Client: How does a nanobody grip a site that mixes exposed backbone, small greasy patches and charges of both signs? My target is an FeS cluster biogenesis domain-containing protein.

Target sequence: MSVNISDFAAKQIAKILAGQPGKIALRISVEGGGCSGFSYKYDLVSENKEDDFIIKKDGAVVFIDSISLPFMEGAEIDFVDDLMGQSFQIHNPNARSSCGCGVSFSI

Starting nanobody: QVQLQESGGGLVQAGGSLRLSCKASGIIFSSYVMTWYRQAPGKERELVALIFTNGSAPTVDSVKGRFTISRDNVQNTVYLEMNNLKPEDTAVYYCNAANRKTRERYWGQGTQVTVSS

Predicted structure:
Amino acid sequence: MSVNISDFAAKQIAKILAGQPGKIALRISVEGGGCSGFSYKYDLVSENKEDDFIIKKDGAVVFIDSISLPFMEGAEIDFVDDLMGQSFQIHNPNARSSCGCGVSFSI
Amino acid sequence: QVQLQESGGGLVQAGGSLRLSCKASGIIFSSYVMTWYRQAPGKERELVALIFTNGSAPTVDSVKGRFTISRDNVQNTVYLEMNNLKPEDTAVYYCNAANRKTRERYWGQGTQVTVSS
Repeated sequence: MSVNISDFAAKQIAKILAGQPGKIALRISVEGGGCSGFSYKYDLVSENKEDDFIIKKDGAVVFIDSISLPFMEGAEIDFVDDLMGQSFQIHNPNARSSCGCGVSFSI
Repeated sequence: QVQLQESGGGLVQAGGSLRLSCKASGIIFSSYVMTWYRQAPGKERELVALIFTNGSAPTVDSVKGRFTISRDNVQNTVYLEMNNLKPEDTAVYYCNAANRKTRERYWGQGTQVTVSS
């Protein structure tokens, strides 16, 4: 089981990358902190690391570092456009709890 | 030589508790993200707890708050407190150390946890 990108998220990531010359991918990582003990970090990057997990879909390129990947196994990267605005949401089976601050994030 | 040594496994009745330890040598322990995995017979390894270098530890849904990870950077040891154990928690438990900057990763040999009904 790996990490998936929804069709809508892939379109948004591809759009972001197209607007940023020199950036080749969106890096998603987990960092310690937040009320759930972690948060997602999003970075536009110009190079991969040797042990990155690489996801390519419909023009989107996502890198996930080797420490974050086991925590994100089975997750789906989604994009939501609703009354709260436009944001990426990660549906992570390993961390489904929510305290209102932890697991969804926008760029 | 890098070594990770798990201990504290054993046989326990359902509803009981165990505390696993993983002592590290040969690394700068405070620079490593520490993770506990388990592998039951016929299943793939699964993550059950993770603690970052700054001491933050996310809740892991598969164990629903029954497991607590902590670290002692003076003793170079990571712990897993397992409470309200269930027969489905029966597995070999593995300690893993990973350095985000150097990408070095190490595994322990594992310790057996058996939960009887």

Consultant: It has to match each kind of surface at once. The structures and outcomes here all come from a prediction model, and none is an experimental measurement. Numbering is sequential along each chain, with no antibody scheme.

In the starting model, the binder's CDR2 lies along the target's glycine-rich stretch, from V30 to F38. Framework residues cover the target's P70 and F71, while CDR3 meets its I67 and the acidic D51 and D65.

Client: What does N54D/S56G/R100P do to the binder?

Consultant: Predicted binding is reduced, and the model cannot place the variant reliably. N54 only grazed the target, but S56 hydrogen-bonded to the backbone of target G33, and R100 bonded to the V30 backbone and formed a salt bridge with D65. Glycine and proline lack those polar side chains, a plausible cause. The starting design remains the running best.

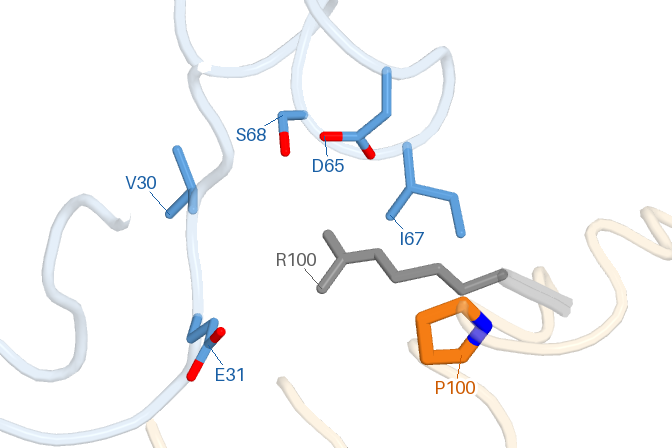
R100P beside target V30, D65 and I67, with the old side chain gray, the new one orange and target residues blue. Dashes in these pictures mark polar contacts in a single prediction; a bond that most other predictions lack is treated as absent in the text.

Client: And R100K/K101Y?

Consultant: This pair is predicted to bind worse, with no dependable pose. Lysine keeps the charge that R100 offered target D65, and K101 had no steady contact, so the old contacts do not explain the loss.

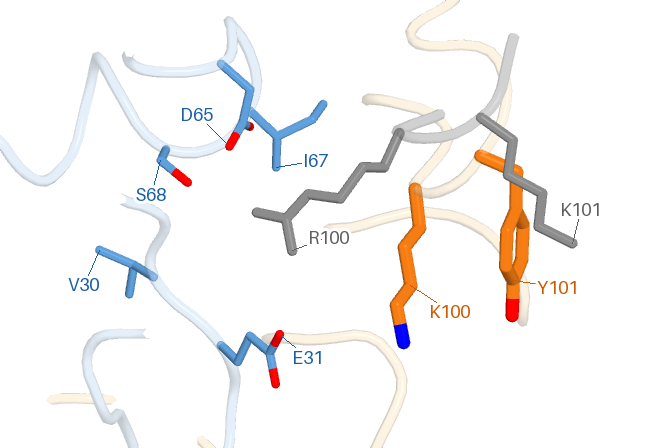
R100K/K101Y with target V30, D65 and I67.

Client: How does F52L/N54G/A98L fare?

Consultant: It is predicted to be strongly deleterious. In CDR2, F52 lay against target V30, E31 and G32, and leucine lacks its flat face. A98 in CDR3 already touched target I67, so leucine might crowd it. Without a trustworthy pose, no single swap can be blamed.

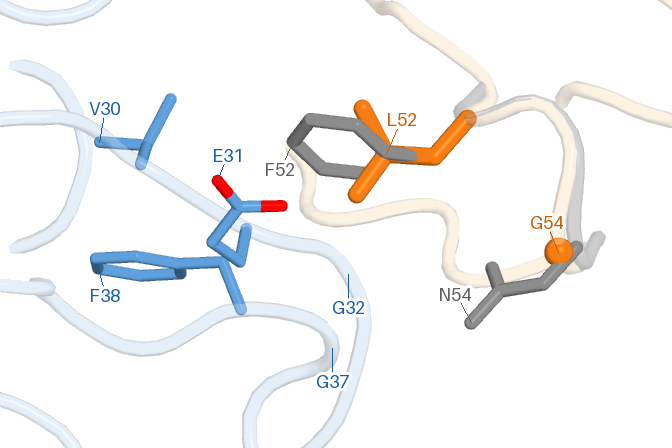
F52L/N54G overlaid on the earlier pose, near target V30, E31 and G32.

Client: What about F52Y alone?

Consultant: Predicted binding is sharply reduced, and the placement becomes uncertain. Tyrosine adds only a hydroxyl to the ring that rested on target V30 through G32. I infer a close fit there, with little tolerance for a different shape or polarity.

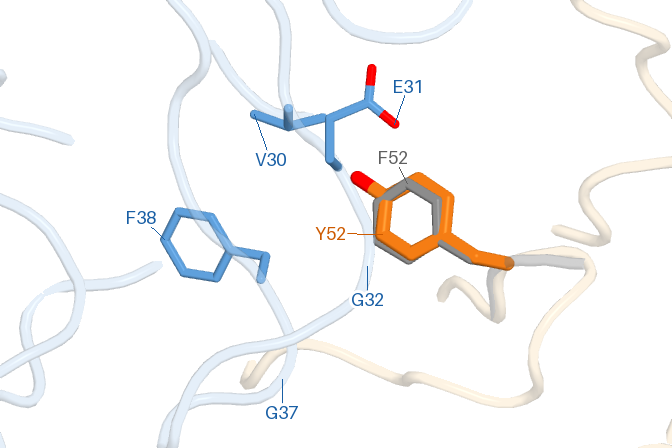
F52Y overlaid on the earlier pose, beside target V30, G32 and F38.

Client: Suppose the step is F52Y/R103E.

Consultant: By the model, it is much less likely to bind, and no clear pose emerges. R103E removes a CDR3 salt bridge to target D51. However, F52Y did comparable harm alone, so this says little about position 103.

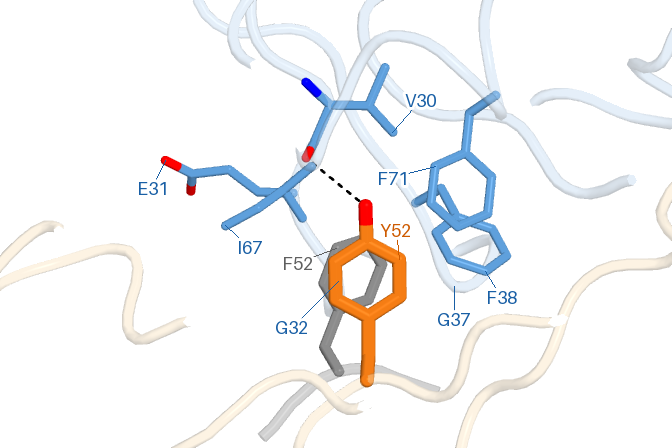
F52Y with target V30, G32, F38 and F71.

Client: What happens with V33I/P58G?

Consultant: It is predicted to bind far worse, without a settled position. V33 in CDR1 touched target I67, and P58 in CDR2 sat against target F38 and F71. Glycine gives up both proline's nonpolar ring and its stiffness, though the larger isoleucine could also contribute.

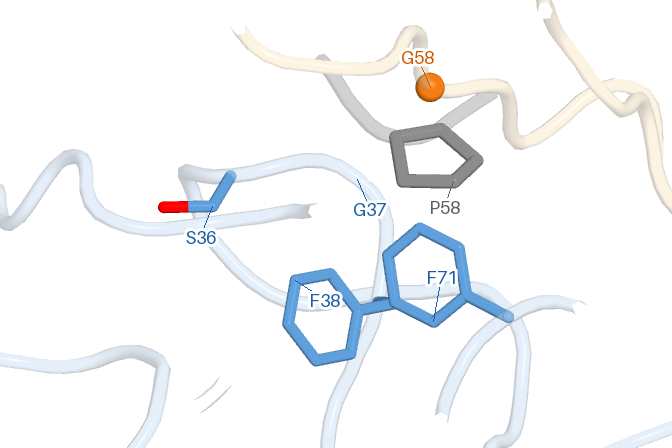
P58G overlaid on the earlier pose, near target F38 and F71.

Client: And F52M/A98P/R100Y?

Consultant: That step is predicted to be deleterious, and its pose is unreliable. It removes the ring lying on target V30 through G32, puts a rigid proline beside target I67, and drops the charge paired with target D65. Any of these might matter.

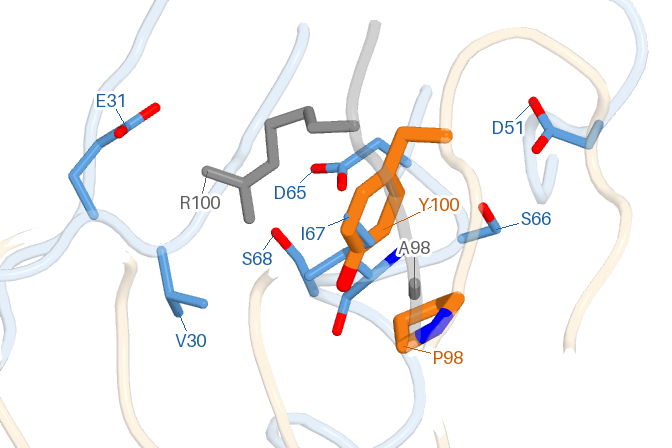
R100Y/A98P overlaid on the earlier pose, with target V30, D65 and I67.

Client: What comes of N54D/A98G/R103E?

Consultant: Predicted binding is improved, and this becomes the running best. D54 skims target G32 and G33, while G98 loosens the contact with I67. E103 gives up the salt bridge to target D51, instead resting against K49 and hydrogen-bonding to the backbone of E50 and D51, despite their like charges. Elsewhere, the binder's framework D61 gains a salt bridge with target R96. These new bonds may outweigh the losses, but no swap is isolated.

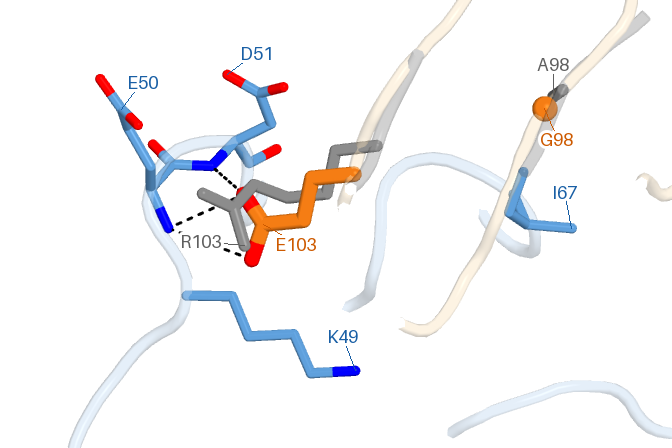
R103E/A98G with target K49, E50, D51 and I67.

Client: On that design, what does F52W do?

Consultant: The variant is predicted to bind much worse and has no convincing pose. In the running best, F52 touches target F38 as well as V30 through G32. Tryptophan's larger ring system presumably cannot fit the same space, which agrees with the close fit inferred earlier.

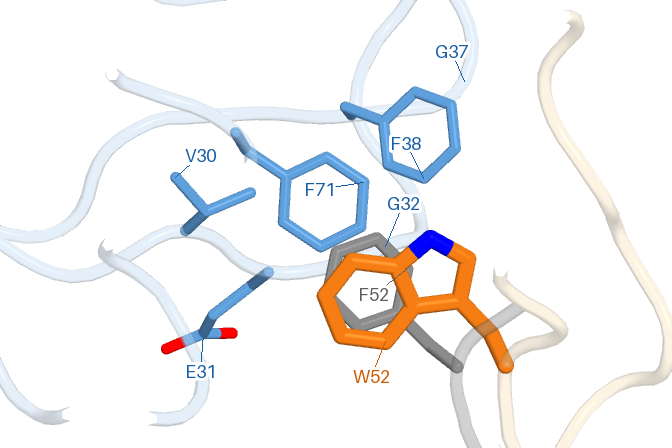
F52W beside target V30, G32 and F38.

Client: How about R100K/R105Q?

Consultant: This step is predicted to be beneficial, and both swaps enter the running best. K100 keeps the arginine's contacts with target V30, D65, I67 and S68, and adds a backbone hydrogen bond to K49. Q105 still leans on target I67 and now bonds to S66, whose backbone R105 engaged. Binder E103 moves near the like charges of target D52 and D65, apparently at a bearable cost. Either swap could account for the gain.

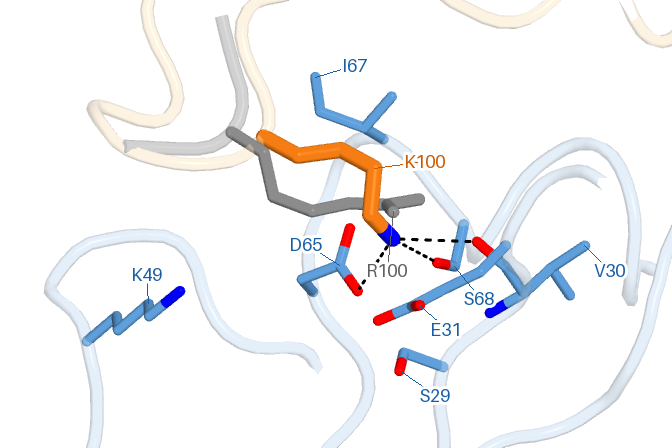
R100K among target V30, K49, D65, I67 and S68.

Client: What is the effect of N99Y?

Consultant: The design is more likely to bind, by the model, and becomes the running best. Old and new side chains both merely brush target I67, but their CDR3 neighbours shift. E103 gains a salt bridge with target R27 and eases away from D65's charge. K101 takes over K100's backbone bond to target K49, while K100 still touches D65 but loses the salt bridge. I infer that tyrosine helps indirectly, by reshaping the loop.

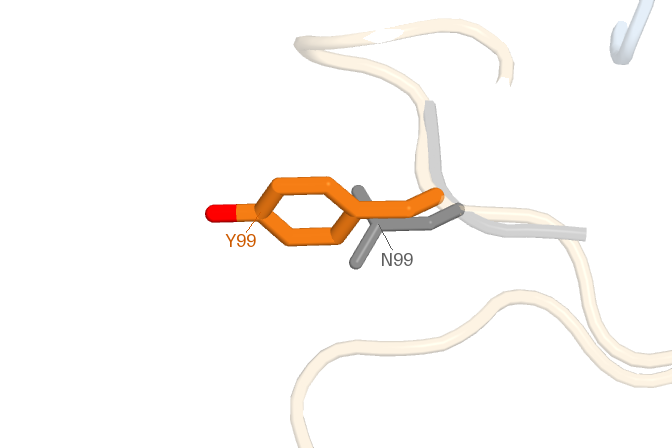
N99Y, with no target residue close enough to be drawn.

Client: And V33P/E104Y?

Consultant: Predicted binding is greatly reduced, with no reliable placement. V33 rested on target I67, which E104 hardly reached. Proline could distort the backbone beneath that nonpolar contact, but the tyrosine cannot be cleared.

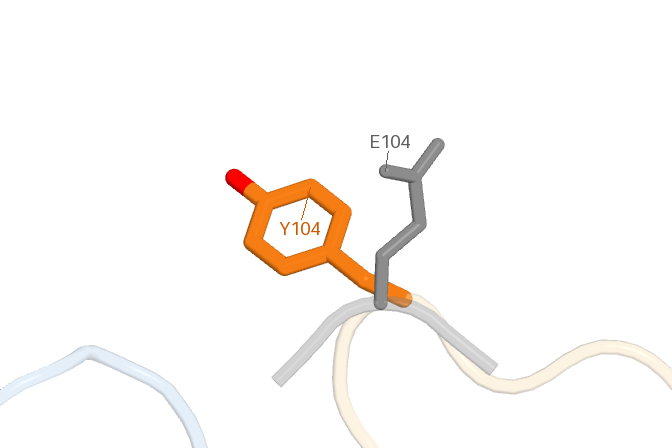
E104Y overlaid on the earlier pose, with no target residue near enough to show.

Client: What does K101Y do by itself?

Consultant: It is predicted to be strongly deleterious. The backbone hydrogen bond to target K49 dwindles to a faint touch, and binder K100 loses its hold on target I67 and S68. The ring seems to disturb the surrounding loop, which might also explain the earlier R100K/K101Y result.

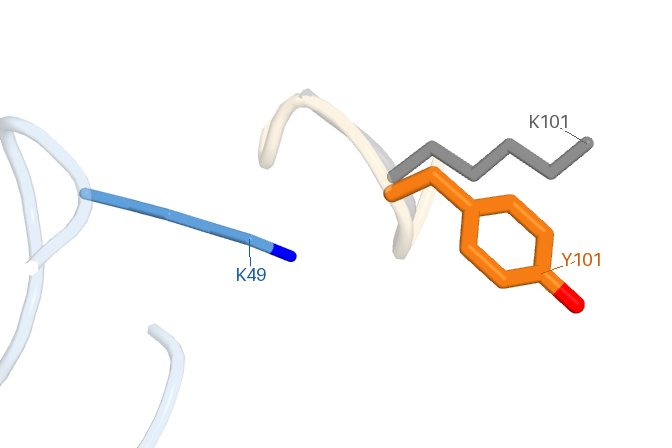
K101Y next to target K49.

Client: And T59V/K101Y?

Consultant: This too is predicted to bind far worse, now without a credible pose. T59 in CDR2 only brushed target S36, N94 and A95. Since K101Y alone already cost the K49 bond and much predicted binding, valine's own effect is unclear.

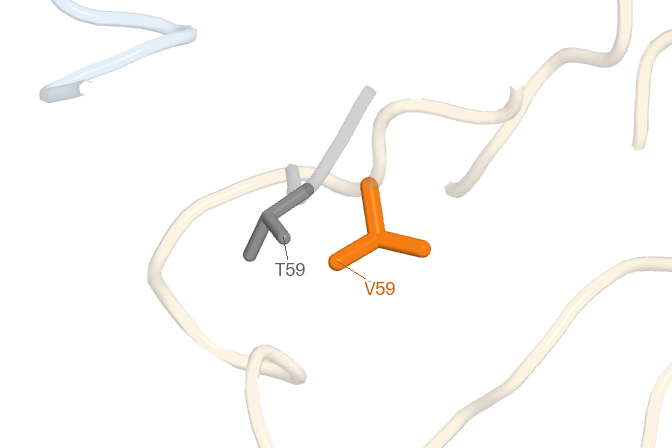
T59V overlaid on the earlier pose, with no target residue within drawing range.

Client: How does S56R/P58R/K100S turn out?

Consultant: The model finds it far less likely to bind and cannot position it firmly. Long, charged arginines replace compact residues that nestled against target G32, G37, F38 and F71. Serine is probably too short to span target V30, D65 and S68 as K100 did. Their shares cannot be separated.

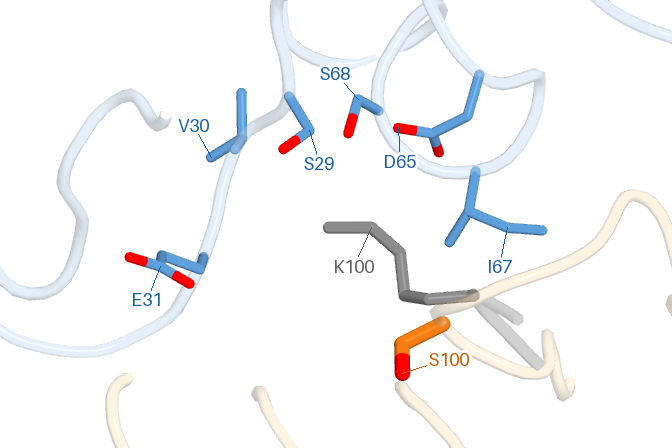
K100S overlaid on the earlier pose, near target V30, D65 and S68.

Client: What about S56G/P58L/E103S?

Consultant: Predicted binding is heavily reduced, and the pose is in doubt. Glycine lacks the hydroxyl S56 can offer target G33, and leucine alters the shape facing target F38 and F71. Serine cannot keep E103's salt bridge with target R27 and may miss its bonds to S66. All are plausible costs.

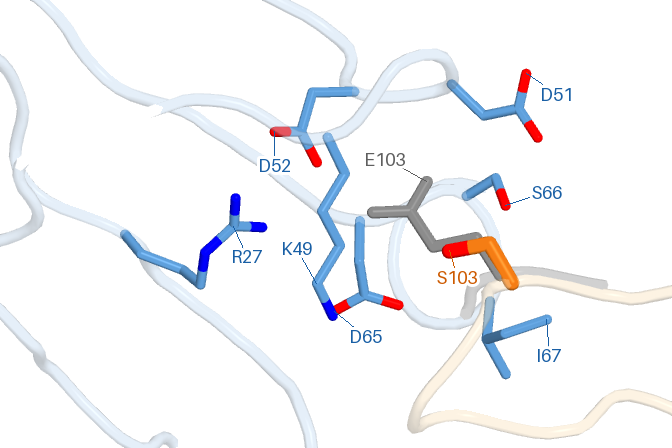
E103S with target R27, K49, D51 and S66.

Client: And F52V/S56D/K101R?

Consultant: It is predicted to bind much worse, again with no firm placement. Valine cannot cover target V30 through G32 as phenylalanine did, and aspartate brings a charge against the glycine-rich loop. K101R keeps the charge at the position bonded to target K49, though its separate effect is unknown.

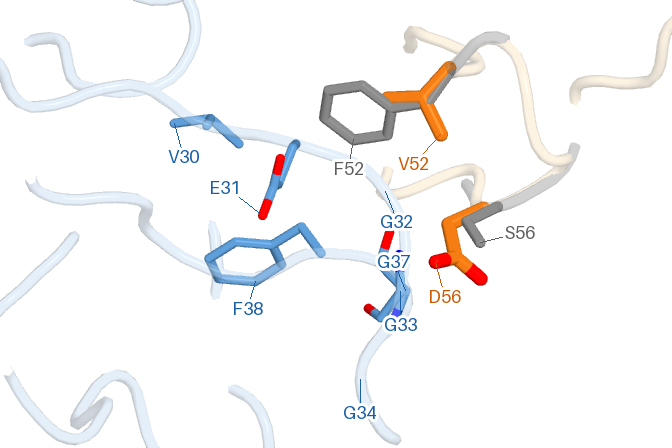
F52V/S56D overlaid on the earlier pose, along target V30, G32, G33 and F38.

Client: What does K100P/E103G give?

Consultant: The pair is predicted to be highly deleterious, and no dependable pose results. It removes the side chains that reached target V30 and S68 from position 100, and target R27 and S66 from position 103. Proline and glycine may also change the shape of CDR3.

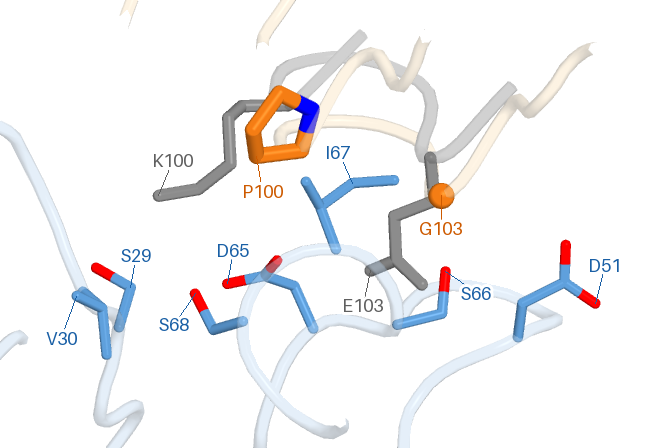
E103G/K100P overlaid on the earlier pose, with target V30, D65, S66 and S68.

Client: So which design is best overall?

Consultant: The one carrying N54D/A98G/N99Y/R100K/R103E/R105Q. It is predicted to bind far better than the start, although confidence in its interface is only moderate.

Final sequence: QVQLQESGGGLVQAGGSLRLSCKASGIIFSSYVMTWYRQAPGKERELVALIFTDGSAPTVDSVKGRFTISRDNVQNTVYLEMNNLKPEDTAVYYCNAGYKKTEEQYWGQGTQVTVSS

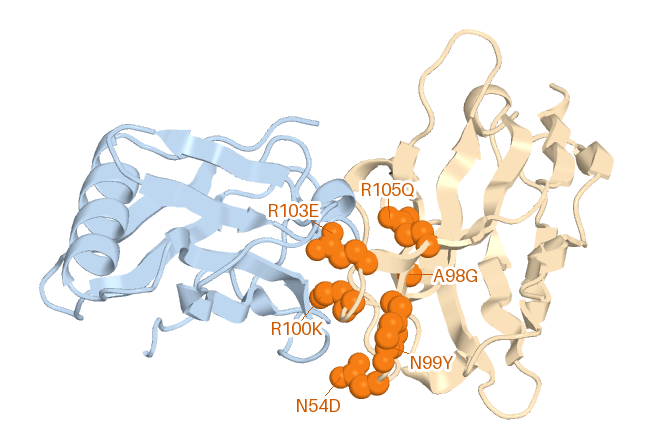
The final complex, with the target pale blue, the binder pale orange and the changed side chains as orange spheres.

Client: What does this target want from a binder?

Consultant: The predictions favor phenylalanine at binder position 52, against target V30 through G32 and F38. They also favor keeping compact S56 and P58 along the glycine-rich loop, though these changed only alongside other swaps. Nonpolar contacts run from binder V33 to target I67 and from Y37 and L47 to the P70 and F71 patch, while binder D61 engages target N94 and R96. Y37, L47 and D61 were never varied.

In CDR3, the predictions favor a long, basic side chain at 100 reaching target V30 and S68, lysine at 101 by target K49, and glutamate at 103 facing target R27, with tyrosine at 99 apparently shaping the loop. D54, G98 and Q105 belong to improved combinations, with their individual worth unknown.

The clearest things to avoid are tyrosine or tryptophan at 52 and tyrosine at 101, each predicted to be very harmful alone. With less certainty, the predictions also argue against proline at 33, 98 or 100, and against replacing S56 or P58.